Designing an antibody Fv against a Streptomyces WYL domain protein

The target is a WYL domain-containing protein from Streptomyces, and the sequence used here may represent just one of its domains.

Target sequence: MAALVYAPAATVVERIGRWSTVEEVDAERCRVSMTTDSLDWPALALGALGAEFRVLEPAELVGQLRDWAARFDRAGRG

The site consists mostly of strand residues: Ala2, Leu4, Glu24, Val25, Asp26, Arg29, Arg31, Arg54, Leu56 and Glu57. Loops contribute Tyr6, Ala27, Glu28 and Glu52.

The binder is a 227-residue antibody Fv with a heavy chain (HC) and a light chain (LC).

Starting design: VH: EVQLVQSGAEVKKPGESLRISCKGSGYTNTVELISWVRQMPGKGLEWMGRIDLDFGETNYSPSFQGHVTLSADKSISTAYLQWSSLKASDTAIYYCARKVVTASGVEYSWGQGTLVTVSS VL: DIQMTQSPSSLSASVGDRVTITCRASQSEDSYFNWYQQKPGKAPKLLIYARDKLQSGVPSRFSGRLSGTDFTLTISSLQPEDFATYYCQQQHKGLETFGQGTKVEIK

Backbone model:
Amino acid sequence: MAALVYAPAATVVERIGRWSTVEEVDAERCRVSMTTDSLDWPALALGALGAEFRVLEPAELVGQLRDWAARFDRAGRG
Amino acid sequence: EVQLVQSGAEVKKPGESLRISCKGSGYTNTVELISWVRQMPGKGLEWMGRIDLDFGETNYSPSFQGHVTLSADKSISTAYLQWSSLKASDTAIYYCARKVVTASGVEYSWGQGTLVTVSS
Amino acid sequence: DIQMTQSPSSLSASVGDRVTITCRASQSEDSYFNWYQQKPGKAPKLLIYARDKLQSGVPSRFSGRLSGTDFTLTISSLQPEDFATYYCQQQHKGLETFGQGTKVEIK
């Protein structure tokens, strides 16, 4: 799994660096990668950052995030 | 080596509009950041602005805000630099510089430059 | 606003000399720093990214270092092909700024 995260590398390393590799792209962006058997862990890790991000691989993660977003939206409406 | 191809040299008169382009090889599942850089004859490099092709977001240098427009068409991996009304002081070489964020890393490249000459 | 003061504006040195070019930034926190080389009539070429990382294909005689607000490029042993103008660049909060350039001439 790989994603571009719209946050400084130092901030992202502090939050999820124990489970990921973080590469600085510029002062405001970093590339994050994880090796995992499940897409649930990347979805949780990226979701918890609170920063904008773009999934670079795999395409299945995009679908899972859309499914989670719909589920969270339903849960939040009450 | 990734190459950017910029549109050809332009000779214009003050007051005319112009759009120049910067085209790269398209990648799937990438984010592209394109910066435009001006170099006036015999002078150094000046950053004009940057566009994120994925979100369409732009950042302009305060010196160029309101004087140029950055745009893009990500379906053909192309960025544009546009003037609505050229001035003689716009005579320069304009470079595009690309940063491509892929799943495996980051790639950097520069276009060959586009000479824009604005004279009466 | 970021301010970058690059020095010297030009220098002459002999083949084999150690050459150092400095960019002093007004501040260096939350910033991203690069060095570029530009030869006459050519587009710039990235040498150093992320303060001190050597771009692929660039000779190891080039190195970068950020110490405080001093961002330096060092050429450990100047070669004839190192005739060029060198530019530093700082990126901070969505803005980018180039240094004024240093023209390196071989004596």
């Amino acid at each position: 799994m790989a994603a571009l995260v719209y946050a400084p590398a130092a901030t992202v390393v502090e939050r999820i660096g124990r489970w990921s590799t973080v590469e600085e792209v510029d002062a405001e962006r970093c590339r994050v990668s994880m090796t995992t058997d499940s897409l649930d862990w990347p979805a949780l890790a990226l979701g918890a950052l609170g920063a904008e991000f773009r999934v670079l691989e795999p395409a299945e993660l995009v679908g899972q995030l859309r499914d989670w977003a719909a589920r969270f939206d339903r849960a939040g409406r009450g | 080596e990734v190459q950017l191809v910029q549109s050809g040299a332009e000779v214009k008169k003050p007051g005319e509009s112009l759009r120049i382009s910067c085209k790269g090889s398209g990648y799937t599942n990438t984010v592209e950041l394109i910066s435009w850089v001006r170099q006036m004859p015999g002078k150094g490099l000046e950053w004009m602005g940057r566009i994120d092709l994925d979100f369409g977001e732009t950042n302009y240098s305060p010196s160029f805000q309101g004087h140029v427009t950055l745009s893009a068409d990500k379906s053909i991996s192309t960025a544009y630099l546009q003037w609505s009304s050229l001035k003689a002081s716009d005579t320069a070489i304009y470079y595009c510089a690309r940063k491509v964020v892929t799943a495996s890393g980051v790639e950097y490249s520069w276009g060959q430059g586009t000479l824009v000459t604005v004279s009466s | 606003d970021i301010q970058m003061t690059q020095s010297p504006s030009s220098l002459s040195a002999s083949v084999g000399d150690r050459v150092t070019i400095t960019c002093r930034a007004s501040q260096s926190e939350d910033s991203y720093f690069n060095w570029y080389q530009q030869k006459p009539g050519k587009a710039p070429k990235l040498l150093i990214y992320a303060r001190d990382k050597l771009q692929s294909g660039v000779p190891s005689r080039f190195s970068g270092r950020l110490s405080g607000t001093d961002f330096t490029l060092t050429i450990s042993s100047l070669q004839p092909e190192d005739f060029a103008t060198y530019y530093c660049q700082q990126q901070h909060k969505g803005l980018e700024t180039f240094g004024q350039g240093t023209k390196v001439e071989i004596k």

Binder residues carry HC or LC and are numbered sequentially along each chain; residues without a chain label belong to the target. All structures, and all verdicts on whether binding rises, falls or holds, come from computation rather than experiment. Each variant is built on and compared with the baseline, the best design so far.

Q: What happens when HC Gly105 in CDR-H3 changes to Thr?

A: The substitution is predicted to be harmless, and the baseline stays as it is. The glycine grazes Glu23 and Arg31, the threonine only Arg31, so this peripheral position seems to have room for a small side chain. A new salt bridge between HC Arg50 and Glu28 brings no overall gain.

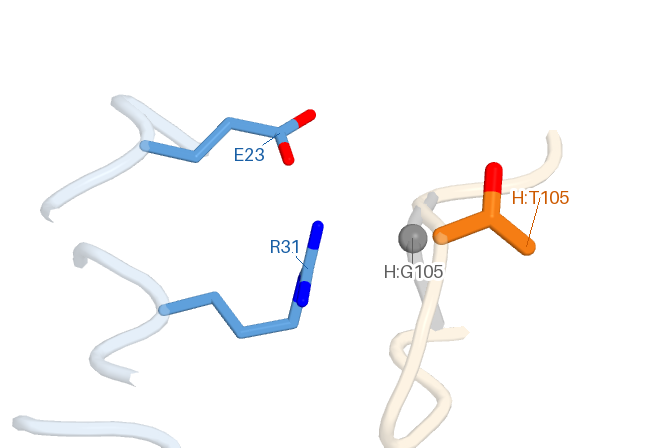
HC Gly105 to Thr near Glu23 and Arg31, with the old residue in gray, the new one in orange and target residues in blue. Dashes in these pictures mark polar contacts in a single prediction; a bond that most other predictions lack is treated as absent in the text.

Q: What about HC Leu33 to Ala, LC Ser31 to Pro and LC Arg51 to Lys together?

A: The modelled interface deteriorates sharply, and the variant cannot be placed reliably. In the baseline, HC Leu33 of CDR-H1 rests against Arg29, LC Ser31 of CDR-L1 brushes Glu24 and Ala27, and LC Arg51 of CDR-L2 forms a salt bridge with Glu24. Alanine offers less packing surface, proline constrains the backbone, and lysine keeps the charge but changes its geometry. Any of these could be responsible.

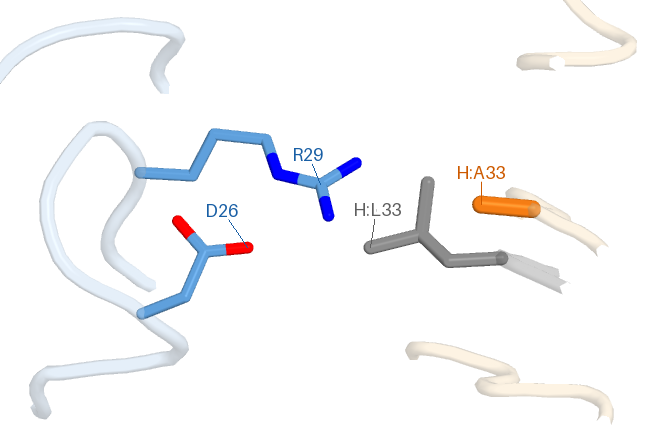
HC Leu33 to Ala, shown with Asp26 and Arg29.

Q: How does HC Asp54 to Arg fare alongside LC Ser31 to Asp?

A: The pair is predicted to be harmful, and its pose is uncertain. HC Asp54 in CDR-H2 pairs with the target's Arg54, so reversing its charge may turn attraction into repulsion. LC Asp31 could likewise put a negative charge near Glu24, which the serine only skims. The two effects cannot be separated.

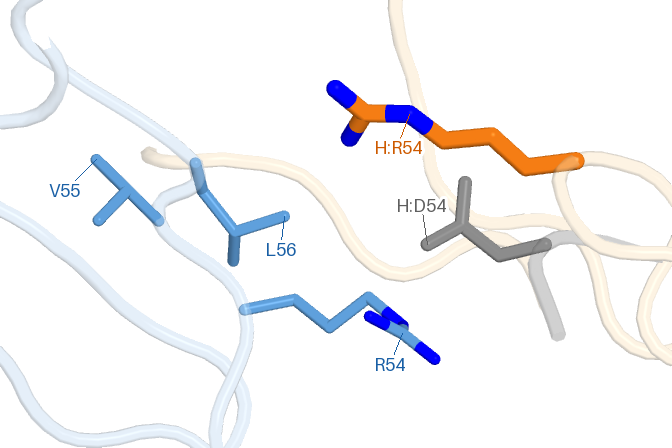
HC Asp54 to Arg, shown with the target's Arg54, Val55 and Leu56.

Q: What follows from HC Phe55 to Leu with HC Ser104 to Gln?

A: The modelled interface improves, and both substitutions enter the baseline. HC Leu55 in CDR-H2 lies against Tyr6 just as the phenylalanine does, suggesting that this contact does not need an aromatic ring. In CDR-H3, the longer HC Gln104 keeps the serine's faint contact with Arg31 and just reaches Glu57. These small differences do not reveal which substitution brings the gain.

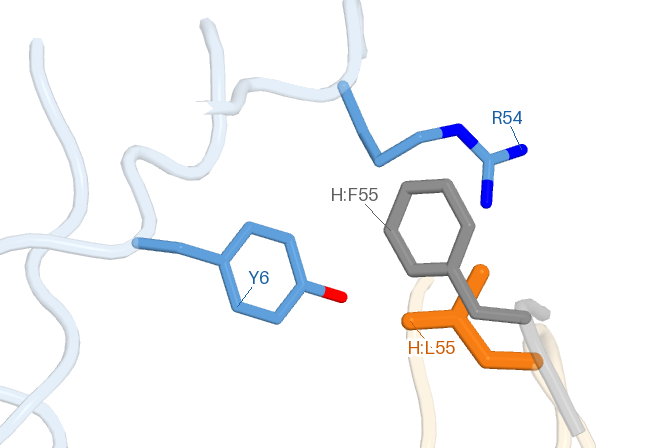
HC Phe55 to Leu, shown with Tyr6 and Arg54.

Q: What is the effect of HC Ala103 to Val, HC Val106 to Tyr and LC Arg51 to Ile?

A: This combination is predicted to be very harmful, and no dependable pose emerges. HC Ala103 in CDR-H3 sits against Leu56 and Glu57 while its backbone hydrogen bonds to Arg31; nearby HC Val106 lightly touches Glu23 and Val25. Larger side chains may crowd the loop, and isoleucine cannot replace the LC Arg51 salt bridge to Glu24. The blame cannot be assigned to any one of them.

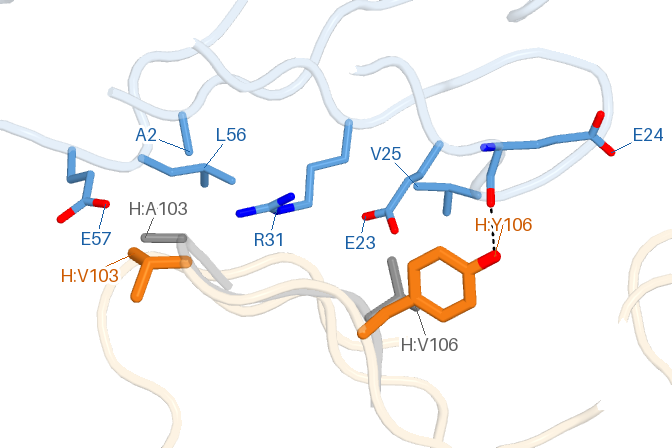
HC Ala103 to Val and HC Val106 to Tyr, with target residues including Glu23, Val25, Arg31, Leu56 and Glu57.

Q: What does HC Asp52 to Asn do on its own?

A: The modelled interface deteriorates greatly, leaving no trustworthy pose. This CDR-H2 aspartate hydrogen bonds to Tyr6. Asparagine is nearly the same size but neutral, so the charge may matter, either as a stronger acceptor for the tyrosine hydroxyl or as a complement to nearby Arg29.

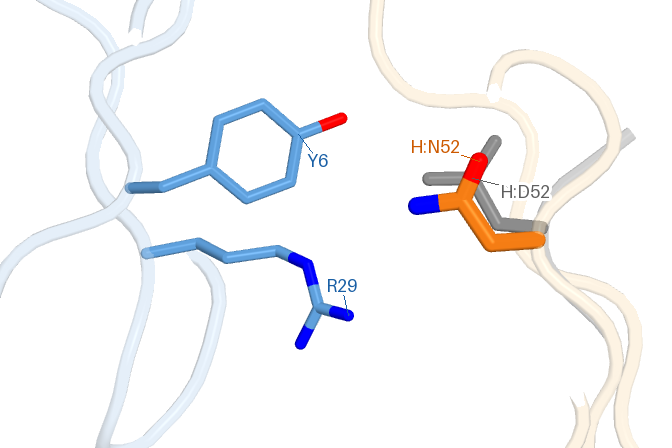
HC Asp52 to Asn, overlaid on the baseline pose beside Tyr6 and Arg29.

Q: And HC Ala103 to Thr combined with LC Gln91 to Arg?

A: Together they are predicted to be strongly harmful. HC Thr103 keeps the backbone hydrogen bond to Arg31 but loses the alanine's packing against Leu56 and Glu57. In CDR-L3, LC Gln91 lies against Asp26 and Ala27 and hydrogen bonds to Glu28 and the Ala27 backbone; the arginine trades all this for a salt bridge with Glu24.

Elsewhere, HC Asp52 leaves Tyr6 and approaches the like-charged Asp26, while Arg29 exchanges HC Leu33 for HC Asp54 and HC Leu55. The new salt bridges apparently fail to offset this rearrangement.

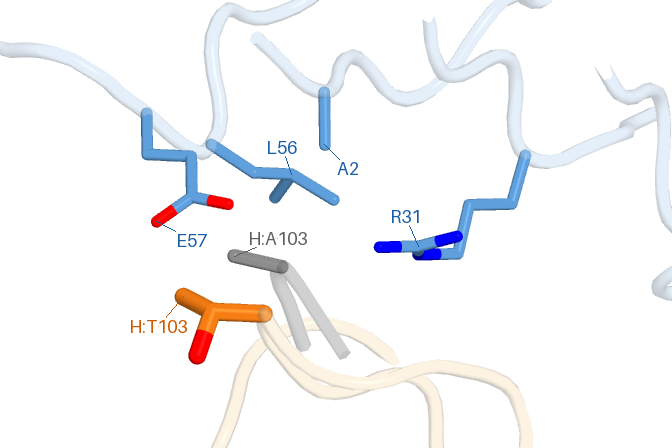
HC Ala103 to Thr, shown with Ala2, Arg31, Leu56 and Glu57.

Q: What if HC Asp52 changes to Ser?

A: Here too the modelled interface deteriorates severely, and the binder's placement is unclear. Serine can hydrogen bond, but it is shorter than the aspartate that reaches Tyr6, and uncharged. Taken with the asparagine result, this suggests that polarity alone is insufficient and the carboxylate matters.

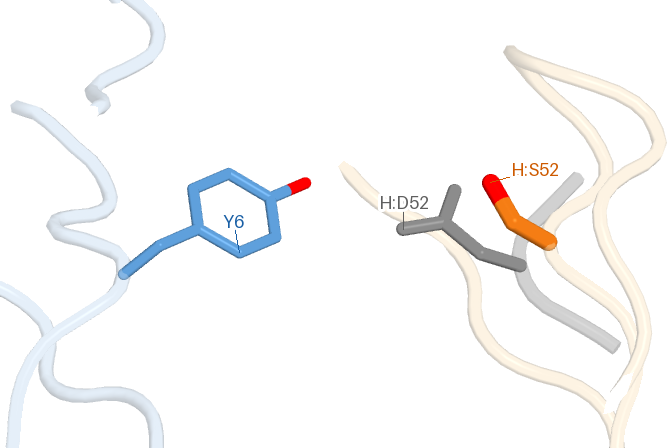
HC Asp52 to Ser, superimposed on the baseline pose next to Tyr6.

Q: How does the design respond to HC Val106 to Asp?

A: The substitution is predicted to be helpful and joins the baseline. Where the valine only skims Glu23 and Val25, the aspartate presses against Val25 and forms a salt bridge with Arg31. That charge pairing is the likeliest source of the gain.

HC Asp52 also gains packing against Tyr6, and LC Tyr32 a hydrogen bond to the Val25 backbone. In exchange, Arg31 loses its packing with HC Val101 and its hydrogen bond to the HC Ala103 backbone, and LC Gln91 lets go of Glu28.

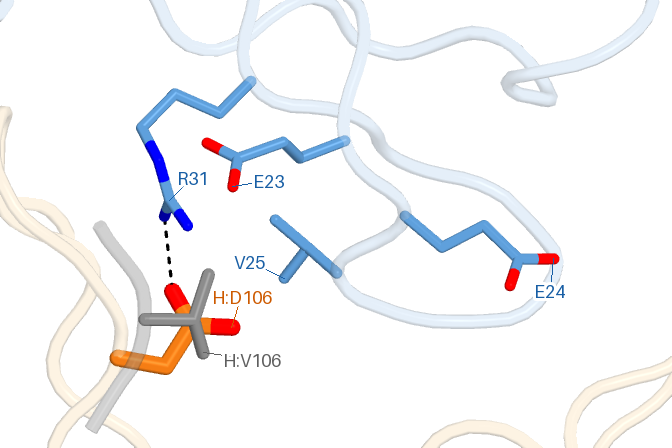
HC Val106 to Asp, shown with Glu23, Glu24, Val25 and Arg31.

Q: What comes of HC Val101 to Thr with LC Lys93 to Asn?

A: The pair is predicted to be very harmful, with no reliable pose. HC Val101 in CDR-H3 covers hydrophobic Leu4 and Val25. Threonine has a similar shape but would bring a hydroxyl to that nonpolar patch, a plausible cost. LC Lys93 in CDR-L3 only brushes Ala27 and Glu28, though losing its charge near the glutamate could also contribute.

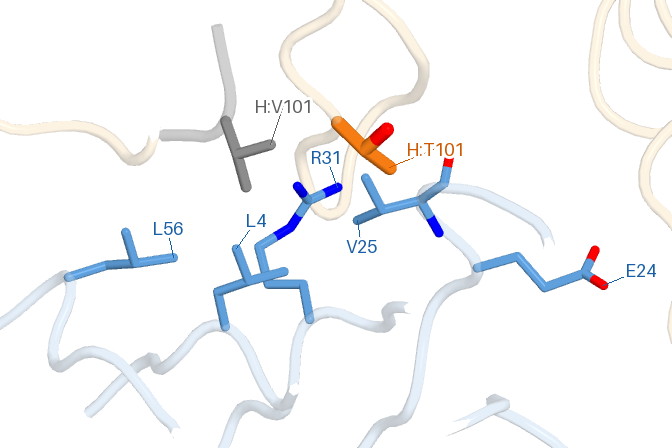
HC Val101 to Thr, overlaid on the baseline pose with target residues including Leu4, Val25 and Arg31.

Q: Where does HC Asp54 to Ala plus LC Ala50 to Lys lead?

A: The modelled interface deteriorates markedly. HC Ala54 still lies against the target's Arg54, but without the salt bridge. In CDR-L2, LC Ala50 hardly reaches Glu24, whereas the lysine hydrogen bonds to its backbone and pairs with Glu23. Meanwhile HC Asp106 loses its packing against Val25. The lysine's added contacts do not secure a better design, and either substitution could cause the decline.

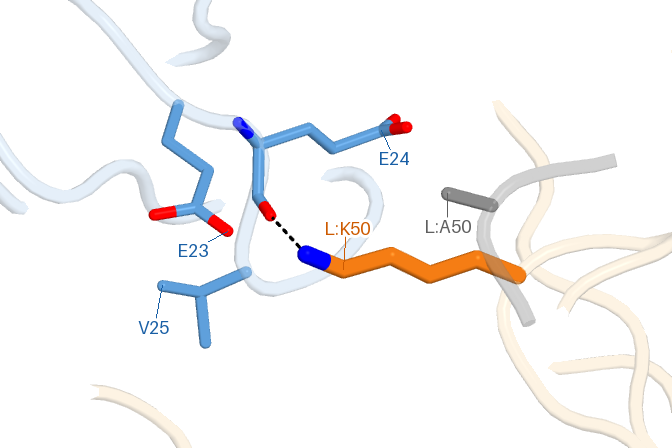
LC Ala50 to Lys, shown with Glu23, Glu24 and Val25.

Q: What about HC Lys99 to Glu together with LC Arg51 to Pro?

A: This variant is predicted to be highly harmful and has no well-defined pose. HC Lys99 in CDR-H3 hydrogen bonds to the Val25 backbone, and LC Arg51 pairs with Glu24. Glutamate cannot donate that hydrogen bond, and proline cannot make the salt bridge. Removing both positive charges opposite an acidic stretch probably matters, though neither change is tested alone.

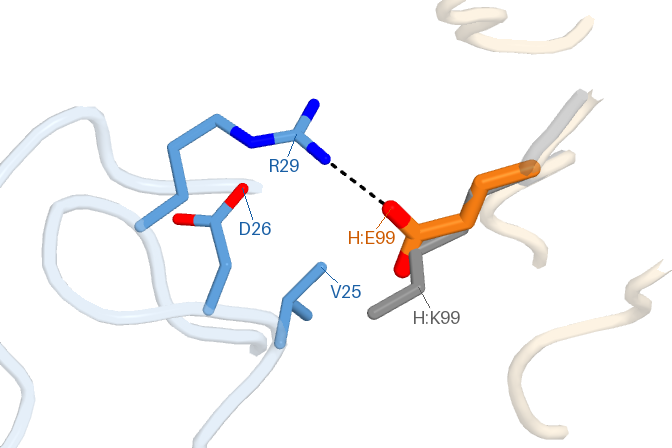
HC Lys99 to Glu, shown with Val25, Asp26 and Arg29.

Q: How do HC Thr30 to Ser, HC Asp54 to Gly and LC Ser31 to Asn perform together?

A: They are predicted to be helpful, and all three are carried into the baseline. HC Gly54 replaces the salt bridge to the target's Arg54 with a backbone hydrogen bond, and neighbouring HC Leu55 gains packing against Glu52. HC Ser30 in CDR-H1 grazes Leu56 as the threonine does. LC Asn31 makes no lasting target contact, and LC Tyr32 loses its packing against Val25.

Glycine's flexibility may let CDR-H2 settle in a way alanine or arginine would not, but the credit belongs to the set. The salt bridge is evidently dispensable in this setting.

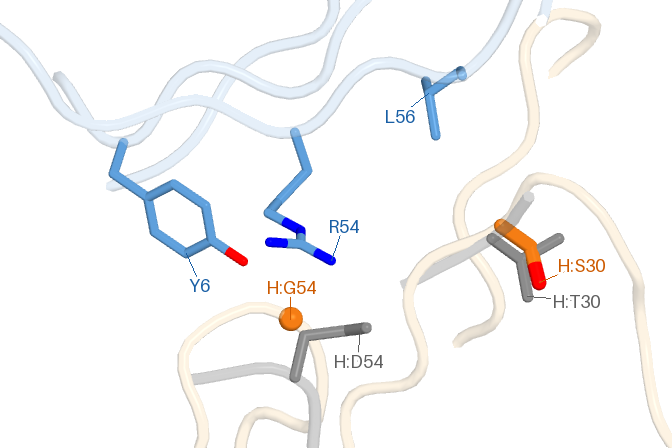
HC Asp54 to Gly and HC Thr30 to Ser, shown with the target's Tyr6, Arg54 and Leu56.

Q: What does HC Ala103 to Lys do by itself?

A: The modelled interface deteriorates sharply, and the binder shifts on the target. The alanine sits against Glu57, but the lysine makes no salt bridge there and only grazes Arg31. HC Thr102 also loses its backbone hydrogen bond to Arg31. As the valine and threonine variants hint, this spot may have little room for anything larger than alanine.

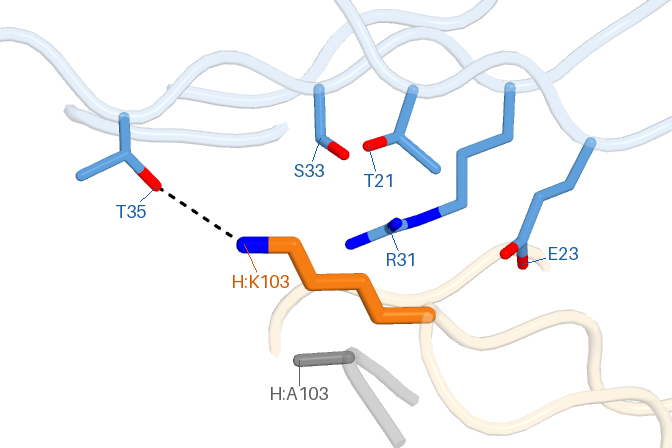
HC Ala103 to Lys, with the baseline binder overlaid on the variant's pose near Thr21, Glu23, Arg31, Ser33 and Thr35.

Q: What results from HC Arg50 to Tyr, HC Leu55 to Gly and HC Ala103 to Asp?

A: The combination is predicted to be very harmful. In CDR-H2, HC Tyr50 replaces a like-charge encounter with Arg29 by packing against it. However, HC Gly55 gives up the leucine's contacts with Tyr6 and Glu52 and merely brushes Arg54, while HC Asp103 sets a negative charge against Glu57. The HC Asp52 salt bridge to Arg29 and the LC Gly94 backbone hydrogen bond to Glu28 also disappear. These losses could mask any benefit from the tyrosine.

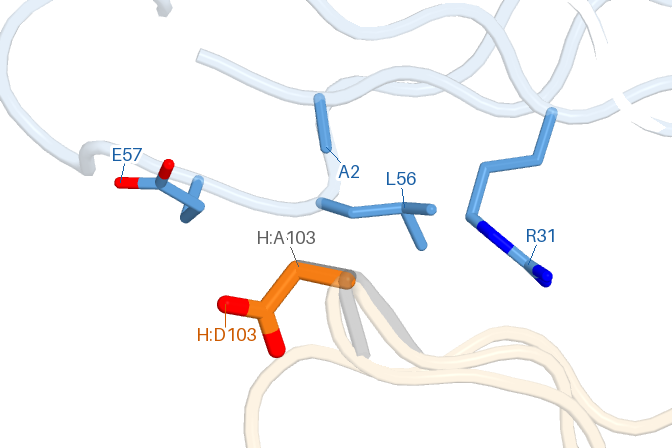
HC Ala103 to Asp, shown with Ala2, Arg31, Leu56 and Glu57.

Q: What happens with LC Tyr32 to Asp?

A: The modelled interface deteriorates greatly, and no pose can be trusted. This CDR-L1 tyrosine spreads across Glu24, Asp26 and Ala27 and hydrogen bonds to the Val25 backbone. Aspartate probably fails through both size and charge: it cannot cover that surface, and it would face acidic neighbours.

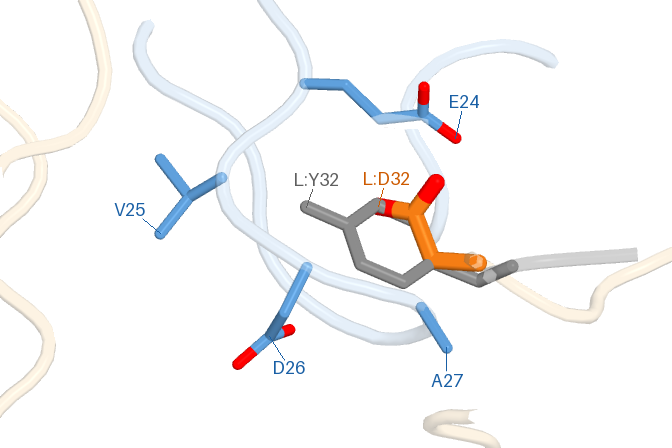
LC Tyr32 to Asp, superimposed on the baseline pose beside Glu24, Val25, Asp26 and Ala27.

The best design overall carries HC Thr30 to Ser, HC Asp54 to Gly, HC Phe55 to Leu, HC Ser104 to Gln, HC Val106 to Asp and LC Ser31 to Asn. It is predicted to be far better than the starting design, and its interface is modelled with confidence.

Final design: VH: EVQLVQSGAEVKKPGESLRISCKGSGYTNSVELISWVRQMPGKGLEWMGRIDLGLGETNYSPSFQGHVTLSADKSISTAYLQWSSLKASDTAIYYCARKVVTAQGDEYSWGQGTLVTVSS VL: DIQMTQSPSSLSASVGDRVTITCRASQSEDNYFNWYQQKPGKAPKLLIYARDKLQSGVPSRFSGRLSGTDFTLTISSLQPEDFATYYCQQQHKGLETFGQGTKVEIK

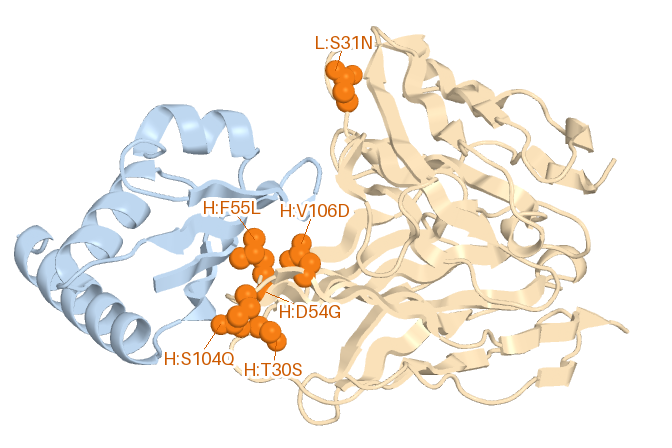
The final complex, with the target in pale blue, the binder in pale orange and side chains that differ from the start as orange spheres.

For this target, the predictions favor carboxylates at HC 52, serving Tyr6 and Arg29, and at HC 106, facing Arg31. They favor tyrosine at LC 32 across the stretch from Glu24 to Ala27, and a small alanine at HC 103 against Glu57. Single substitutions support each of these choices.

Less certainly, because the evidence comes from combined changes, they favor hydrophobic side chains at HC 101 over Leu4 and Val25, at HC 55 against Tyr6 and at HC 33 against Arg29. The same holds for glycine at HC 54, lysine at HC 99 and glutamine at LC 91 bonding to the target backbone, and arginine at LC 51 opposite Glu24.

The predictions argue against neutralizing HC Asp52, enlarging HC Ala103, placing an acid at LC 32, and adding salt bridges at the expense of existing packing and hydrogen bonds.